User: How does this antibody Fv sit on its target, sporulation initiation phosphotransferase F from Myxococcales?

Target: MKVLIADDEPRIAKSLARIIESYGYEPTLARDGLEAWELFAEDPQIWGLVITDIRMPKLDGVALVKRIRACGSDIRVVFISGHGEVPDVEGVAPAMFLAKPFRRAQLLDALNGI

Starting design: VH: QVQLQESGPGLVAPSQSLSITCTVSGFSLSDYGMNWVRQPPGKGLEWLGMIFRSGNTHYNSALKSRLSISKDNSKSQVFLKMNSLHTDDTARYYCARNERNLIAYWGQGTTLTVSS VL: DIVLTQSPASLSASVGETVTITCRASGNLYGTVAWYQQKQGKSPQLLVYSTYYLEDGVPSRFSGSGSGTQYSLKINSLQPEDFGSYYCQHNLVFPRTFGGGTKLEIK

Backbone model:
Amino acid sequence: MKVLIADDEPRIAKSLARIIESYGYEPTLARDGLEAWELFAEDPQIWGLVITDIRMPKLDGVALVKRIRACGSDIRVVFISGHGEVPDVEGVAPAMFLAKPFRRAQLLDALNGI
Amino acid sequence: QVQLQESGPGLVAPSQSLSITCTVSGFSLSDYGMNWVRQPPGKGLEWLGMIFRSGNTHYNSALKSRLSISKDNSKSQVFLKMNSLHTDDTARYYCARNERNLIAYWGQGTTLTVSS
Amino acid sequence: DIVLTQSPASLSASVGETVTITCRASGNLYGTVAWYQQKQGKSPQLLVYSTYYLEDGVPSRFSGSGSGTQYSLKINSLQPEDFGSYYCQHNLVFPRTFGGGTKLEIK
């Protein structure tokens, strides 16, 4: 399964990629929401999951997912939220939230609930 | 160096079919999608369609029944075919590389005149 | 299909002036708007993508803005090389569509 990971923090992005790879999935990293949108929109049907940070440069995670929903995709989304972040996310369902810091097991629970 | 060159018949009679070839170099069609855009004389740009790296296609809704886009990766060629030509199909036809879901690298275009 | 209505259709301006071209969409574009410049006798060139971002090599006197259904291209301190036609385009869904264009002429 191809997984798009959008996070502007390299340490977190690499950690997510390792976990995704260990489950036999194929991660693709994007450094911000605009890069993630460009990768997604090039061929929307190849993706099985989007994992995105909420705060990112150029295009934030909520704006990214709103574009994805506007083009007709119901792909499952996991938001990675920082401390105190409470997104007002009308129009982004279906979506799950995973608070930072998170453990490997919490990410697994989010993936299994898809 | 990225290059795109369109070639076509130049002049075609109404009701006939068009085939325009876009020959590319400096990149692989297995790595990039391609767009077709036309521009009638003195008028604006009209998106005709595109072909993804995978070979999947999308077309302009008004022209879909008359258009076909295909490619041959081994020959580095993309093809635009259009049936049932009308004088309103007179235009400059461009191929262009899809880049970040945008139309970033354009050929010089080739002119098609549809006239008796 | 999303229809893009571009205004004005033509515009005369002097070197050094600031001009604004607008693009109205028939539906929310979520910022997926690009702007192209076409000089007479030439192929179009990408200027701006995702509403705000300049393609490499595009001068900073160009800027894009907008949201929802309303988008604009602004050219500050117009230069002789800026005269030509300008097109907005969306890349949210298929089919892609262009605005009708704006011809920018030297006064």

Model: All structures and outcomes here are computed predictions, not laboratory measurements. HC and LC mark the binder's heavy and light chains, each numbered sequentially; other residues are the target's.

The site is mostly helical. HC Phe52, HC Arg100 and HC Asn101 rest against Glu42, Glu38 and Ala41 respectively. The light chain covers Leu34, Trp37, Lys58 and the stretch from Lys66 to Cys71, with LC Ser50 and the LC Tyr30 backbone hydrogen-bonding to Arg67.

User: In the first trial, does proline in place of LC Gly31, in CDR-L1, make the binder attach better?

Model: No, it is predicted to attach far less well. Glycine only grazes Arg67, yet with proline no reliable binding mode emerges. The loop may need glycine's small size or backbone freedom.

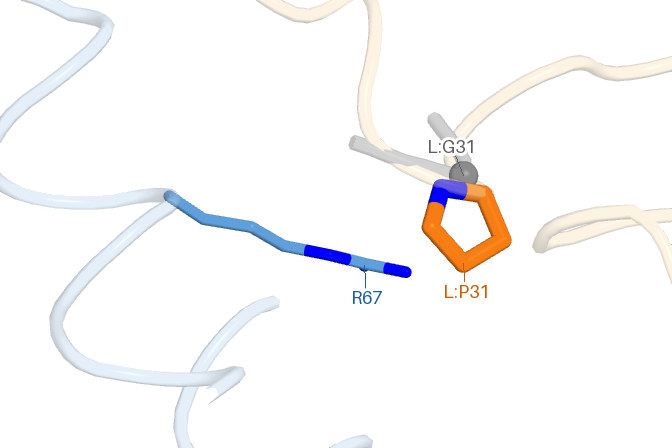
Proline in place of LC Gly31 near Arg67, overlaid on the earlier pose, with the old side chain gray, the new orange and target residues blue. These views use one predicted model apiece and draw its polar contacts as dashes; a bond that most other predictions lack is treated as absent in the text.

User: With leucine in place of LC Tyr30, next door, does it still hold on?

Model: Yes, about as well in the prediction, so the starting design remains the current lead. Leucine trades tyrosine's contact with Ala70 for one with Arg67, keeping Lys66 and the backbone hydrogen bond. HC Phe52 also reaches Pro44. The aromatic ring seems dispensable.

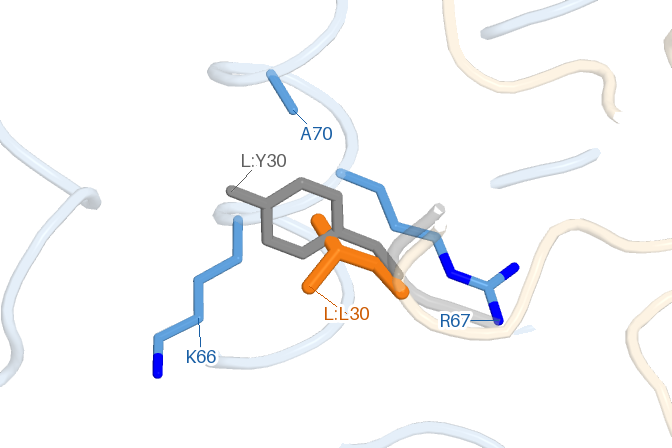
Leucine in place of LC Tyr30, beside Lys66, Arg67 and Ala70.

User: Does arginine in place of HC Phe52, in CDR-H2, gain or lose affinity?

Model: It gains predicted affinity and becomes the current lead. Phenylalanine simply leans on Glu42, whereas arginine hydrogen-bonds to that residue's backbone and touches Asp43. A positively charged hydrogen-bond donor plausibly suits this acidic patch better.

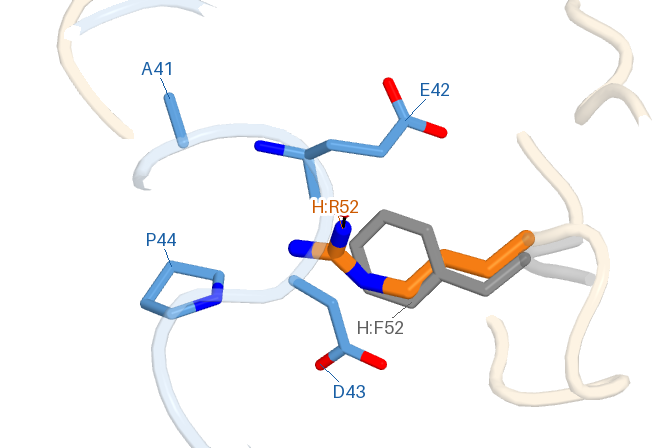
Arginine in place of HC Phe52, beside Ala41, Glu42, Asp43 and Pro44.

User: Suppose we introduce lysine in place of HC Arg100, in CDR-H3, and arginine in place of LC Tyr53, in CDR-L2. What happens?

Model: Predicted binding weakens sharply, and both are dropped. In the current lead, the arginine lies against Glu38 and the tyrosine against Leu34 and Lys58; the variant has no dependable placement. A positive charge near Lys58 could be unwelcome, but either mutation may be responsible.

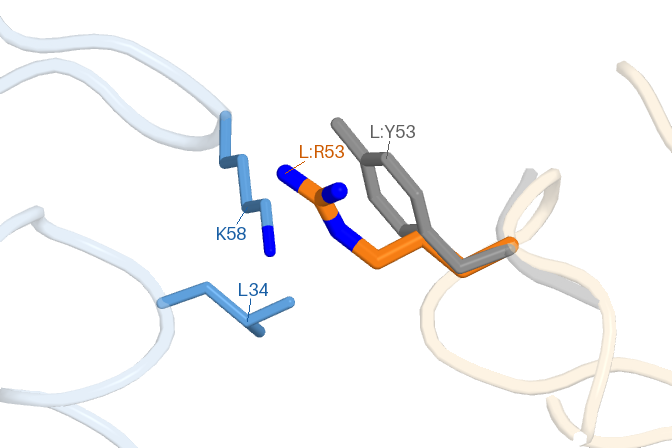
Arginine in place of LC Tyr53 near Leu34 and Lys58, overlaid on the earlier pose.

User: Does it attach better with leucine in place of LC Gly31, valine in place of LC Thr32 and, in CDR-L3, aspartate in place of LC Asn91?

Model: No, modelled attachment is far poorer, so none is kept. Threonine normally nestles against Trp37 and Arg67, and asparagine brushes Trp37. The variant finds no convincing pose. Losing glycine again is suspicious, though this trial cannot single it out.

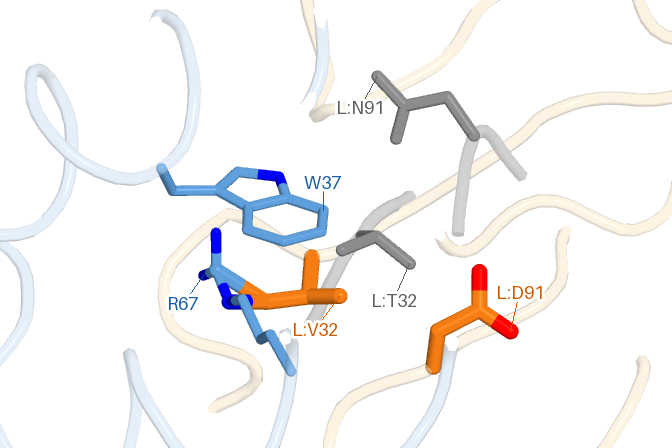
Valine in place of LC Thr32 and aspartate in place of LC Asn91, with Trp37 and Arg67.

User: Does it still hold on with tyrosine in place of HC Arg53, in CDR-H2?

Model: No, its predicted hold is much weaker, and arginine stays. The variant cannot be placed reliably. Since this arginine has no consistent target contact in the current lead, contacts do not explain the loss; its charge may complement the acidic surface.

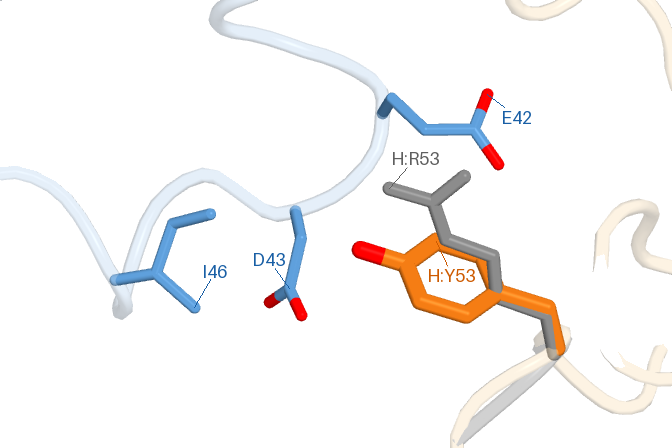
Tyrosine in place of HC Arg53 near Glu42, Asp43 and Ile46, overlaid on the earlier pose.

User: Is affinity gained or lost with phenylalanine in place of LC Tyr30, lysine in place of LC Gly31 and, in CDR-L3, valine in place of LC Leu92?

Model: Computed affinity falls steeply, and all are discarded. No trustworthy pose remains to preserve tyrosine's contacts or leucine's contact with Ala70. Lysine might crowd or repel Arg67, but the mutations' effects cannot be separated.

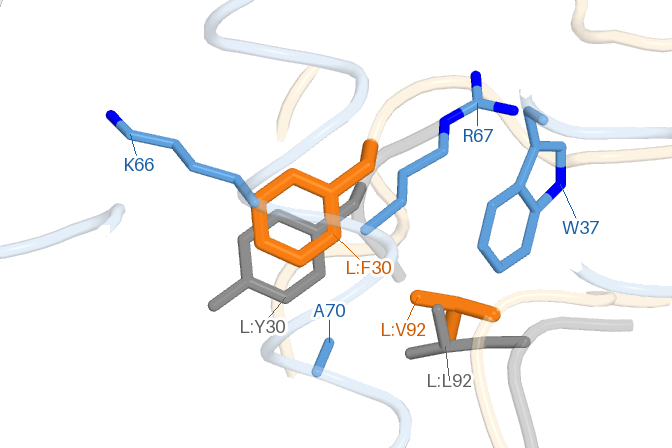
Phenylalanine in place of LC Tyr30 and valine in place of LC Leu92, with Trp37, Lys66, Arg67 and Ala70.

User: Suppose we combine histidine in place of HC Glu99, in CDR-H3, with leucine in place of LC Tyr30?

Model: Binding would likely improve, making this the current lead. Leucine again lies along Lys66 and Arg67, while neither residue at HC 99 steadily touches the target. Elsewhere, HC Asn101 gains a backbone hydrogen bond to Glu42, and LC Leu92 meets Arg67. Leucine alone changed little earlier, so removing a negative charge near an acidic surface may help, though histidine is untested alone.

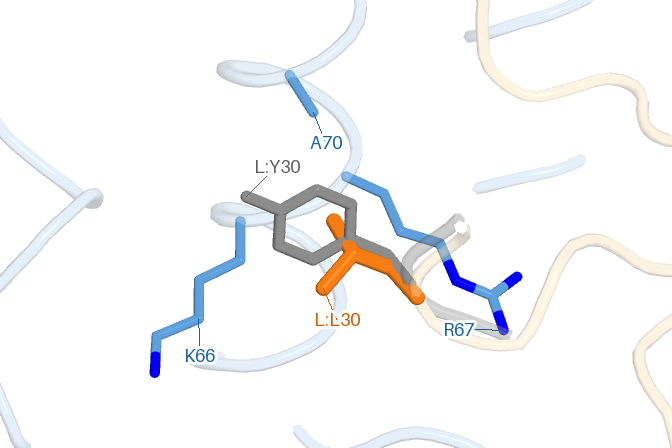
Leucine in place of LC Tyr30, with Lys66, Arg67 and Ala70.

User: Does it attach better with phenylalanine in place of HC Asn101, in CDR-H3, and glutamine in place of LC Asn91?

Model: No, it is expected to attach less well, and neither is kept. Phenylalanine presses against Ala41 and Glu42 but lacks the backbone hydrogen bond to Glu42, which may be the cost. Glutamine, like asparagine, only skims Trp37.

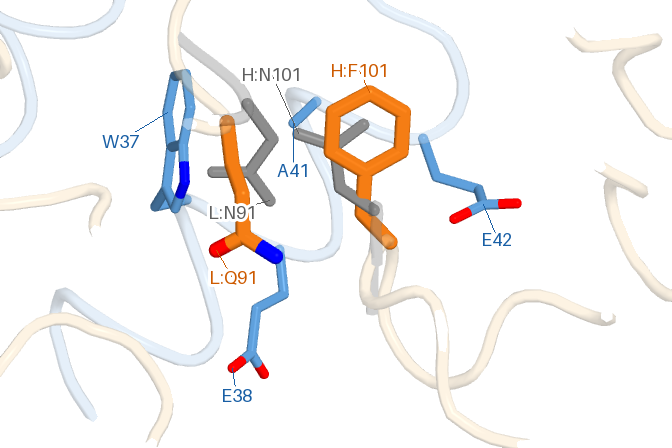
Phenylalanine in place of HC Asn101 and glutamine in place of LC Asn91, with Trp37, Glu38, Ala41 and Glu42.

User: Does it still hold on with valine in place of HC Gly33, in CDR-H1, glycine in place of HC Asn101 and proline in place of LC Thr32?

Model: No, the modelled hold is far weaker, so the current lead stands. The original residues meet Ala41 and Glu42 through the heavy chain, and Trp37 and Arg67 through the light. The variant has no credible pose, perhaps because glycine and proline changes reshape the loops.

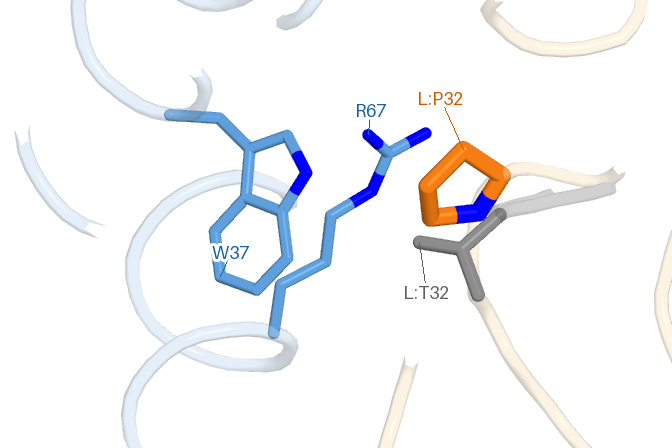
Proline in place of LC Thr32 near Trp37 and Arg67, overlaid on the earlier pose.

User: Does aspartate in place of HC Asn98, in CDR-H3, gain or lose affinity?

Model: It loses predicted affinity and is set aside. Asparagine's faint contact with Glu42 disappears, as does HC Asn101's backbone bond there. New salt bridges, from HC Arg53 to Glu42 and HC Arg100 to Glu35, do not compensate. Repulsion between aspartate and Glu42 is a plausible cause.

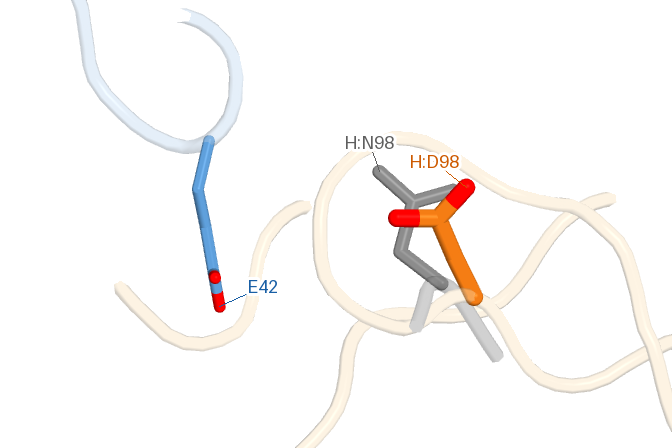
Aspartate in place of HC Asn98, near Glu42.

User: Suppose we introduce threonine in place of HC Ser30, glutamate in place of LC Tyr52 and lysine in place of LC Val93?

Model: Binding would likely improve, and all three enter the current lead. The first two, in CDR-H1 and CDR-L2, make no steady target contact before or after. In CDR-L3, valine merely brushes Ala70 and Cys71, whereas the longer lysine settles against Cys71, although LC Leu92 loses Trp37. That reach may help, but no mutation is isolated.

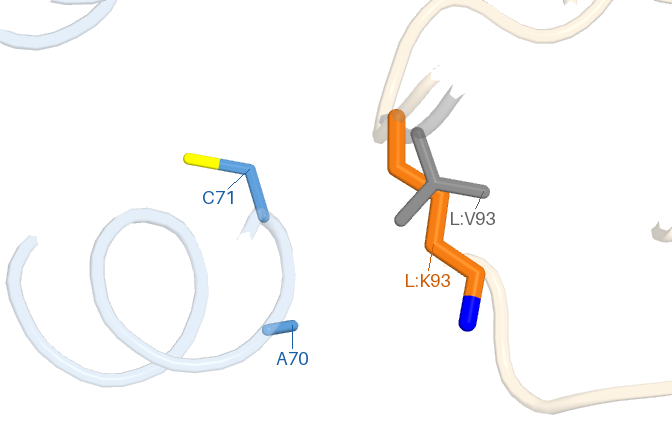
Lysine in place of LC Val93, beside Ala70 and Cys71.

User: Does it attach better with threonine in place of HC Asn56, in CDR-H2, and tyrosine in place of LC Leu30?

Model: No, predicted attachment is about as before, so the current lead stays. Threonine loses asparagine's hydrogen bond to Gln45. Tyrosine shifts its packing from Arg67 to Ala70, keeping the backbone bond, and LC Leu92 leaves Arg67. The Gln45 bond appears inessential, at least in this pairing.

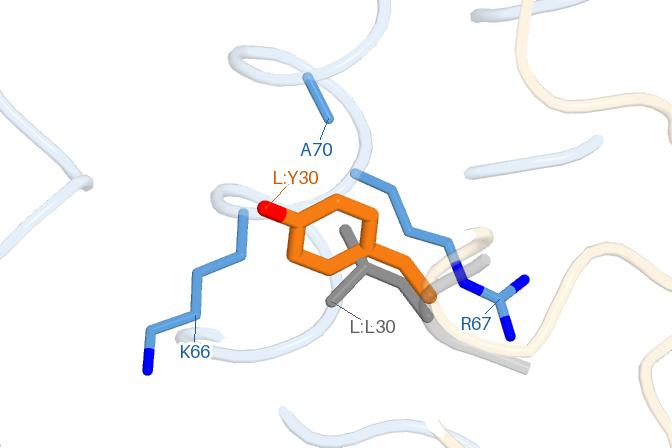
Tyrosine in place of LC Leu30, beside Lys66, Arg67 and Ala70.

User: Does it still hold on with glutamate in place of HC Gly33 and isoleucine in place of LC Leu30?

Model: No, it is predicted to hold less well, and both are dropped. Isoleucine retains leucine's contacts. Glutamate, however, replaces glycine's backbone hydrogen bond to Glu42 with a close approach of negative charges. HC Arg52 loses Ala41 and Pro44, and HC Arg53 loses a salt bridge to Asp43. Glutamate therefore looks the likelier cause.

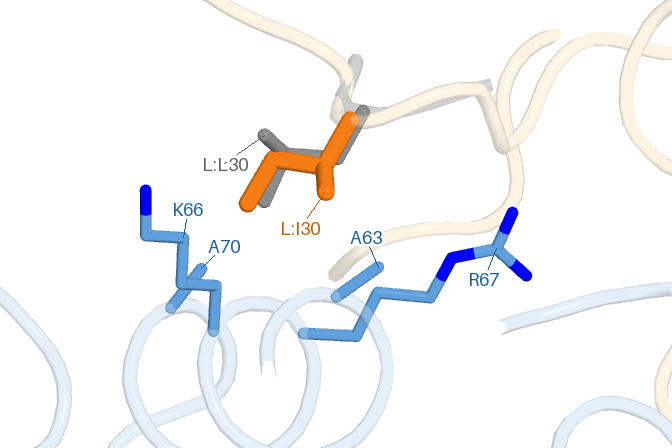
Isoleucine in place of LC Leu30, with Ala63, Lys66, Arg67 and Ala70.

User: Suppose aspartate in place of HC Asn98 is tried on this current lead?

Model: Binding would probably weaken again, so asparagine stays. The light contact with Glu42 and HC Asn101's backbone bond both vanish once more, consistent with acid being unwelcome here.

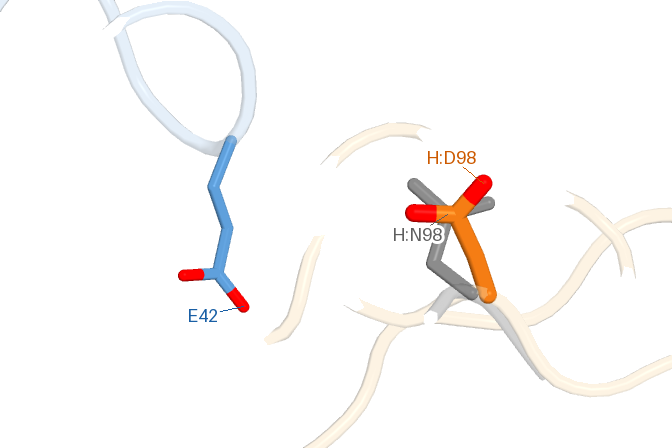
Aspartate in place of HC Asn98, with Glu42.

User: Which design comes out best?

Model: The current lead, carrying HC Thr30, HC Arg52, HC His99, LC Leu30, LC Glu52 and LC Lys93. It is predicted to bind far better than the start, with moderate confidence in its interface.

Final design: VH: QVQLQESGPGLVAPSQSLSITCTVSGFSLTDYGMNWVRQPPGKGLEWLGMIRRSGNTHYNSALKSRLSISKDNSKSQVFLKMNSLHTDDTARYYCARNHRNLIAYWGQGTTLTVSS VL: DIVLTQSPASLSASVGETVTITCRASGNLLGTVAWYQQKQGKSPQLLVYSTEYLEDGVPSRFSGSGSGTQYSLKINSLQPEDFGSYYCQHNLKFPRTFGGGTKLEIK

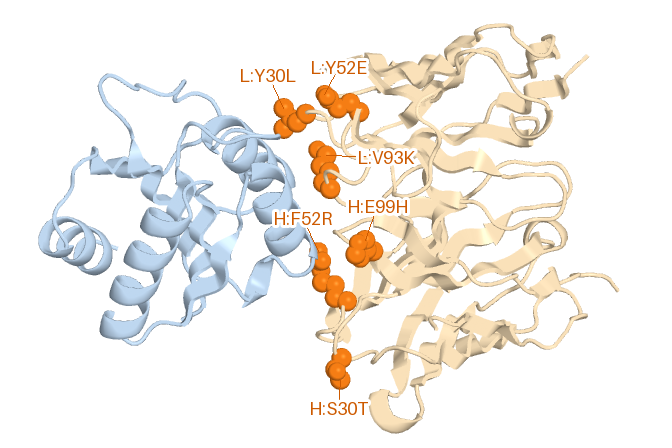
The final complex, with the target pale blue, the binder pale orange and side chains that differ from the start as orange spheres.

User: What does this target want from a binder?

Model: Around Glu38 to Asp43, the predictions favor positive charge and hydrogen bonding: HC Arg52 bonding to the Ala41 and Glu42 backbones, HC Arg53 pairing with Asp43, and HC Arg100 against Glu38. They also favor keeping HC Gly33 and HC Asn101, with their backbone bonds to Glu42.

Around Arg67, they favor leucine or tyrosine at LC 30, glycine at LC 31, and the small polar LC Thr32 and LC Ser50. LC Tyr53 covers Leu34 and Lys58, LC Leu92 covers Arg67 and Ala70, and LC Lys93 reaches Cys71, though their individual worth is untested.

They disfavor acidic side chains near Glu42, tyrosine at HC 53, and replacing LC Gly31, which accompanies a large predicted loss every time.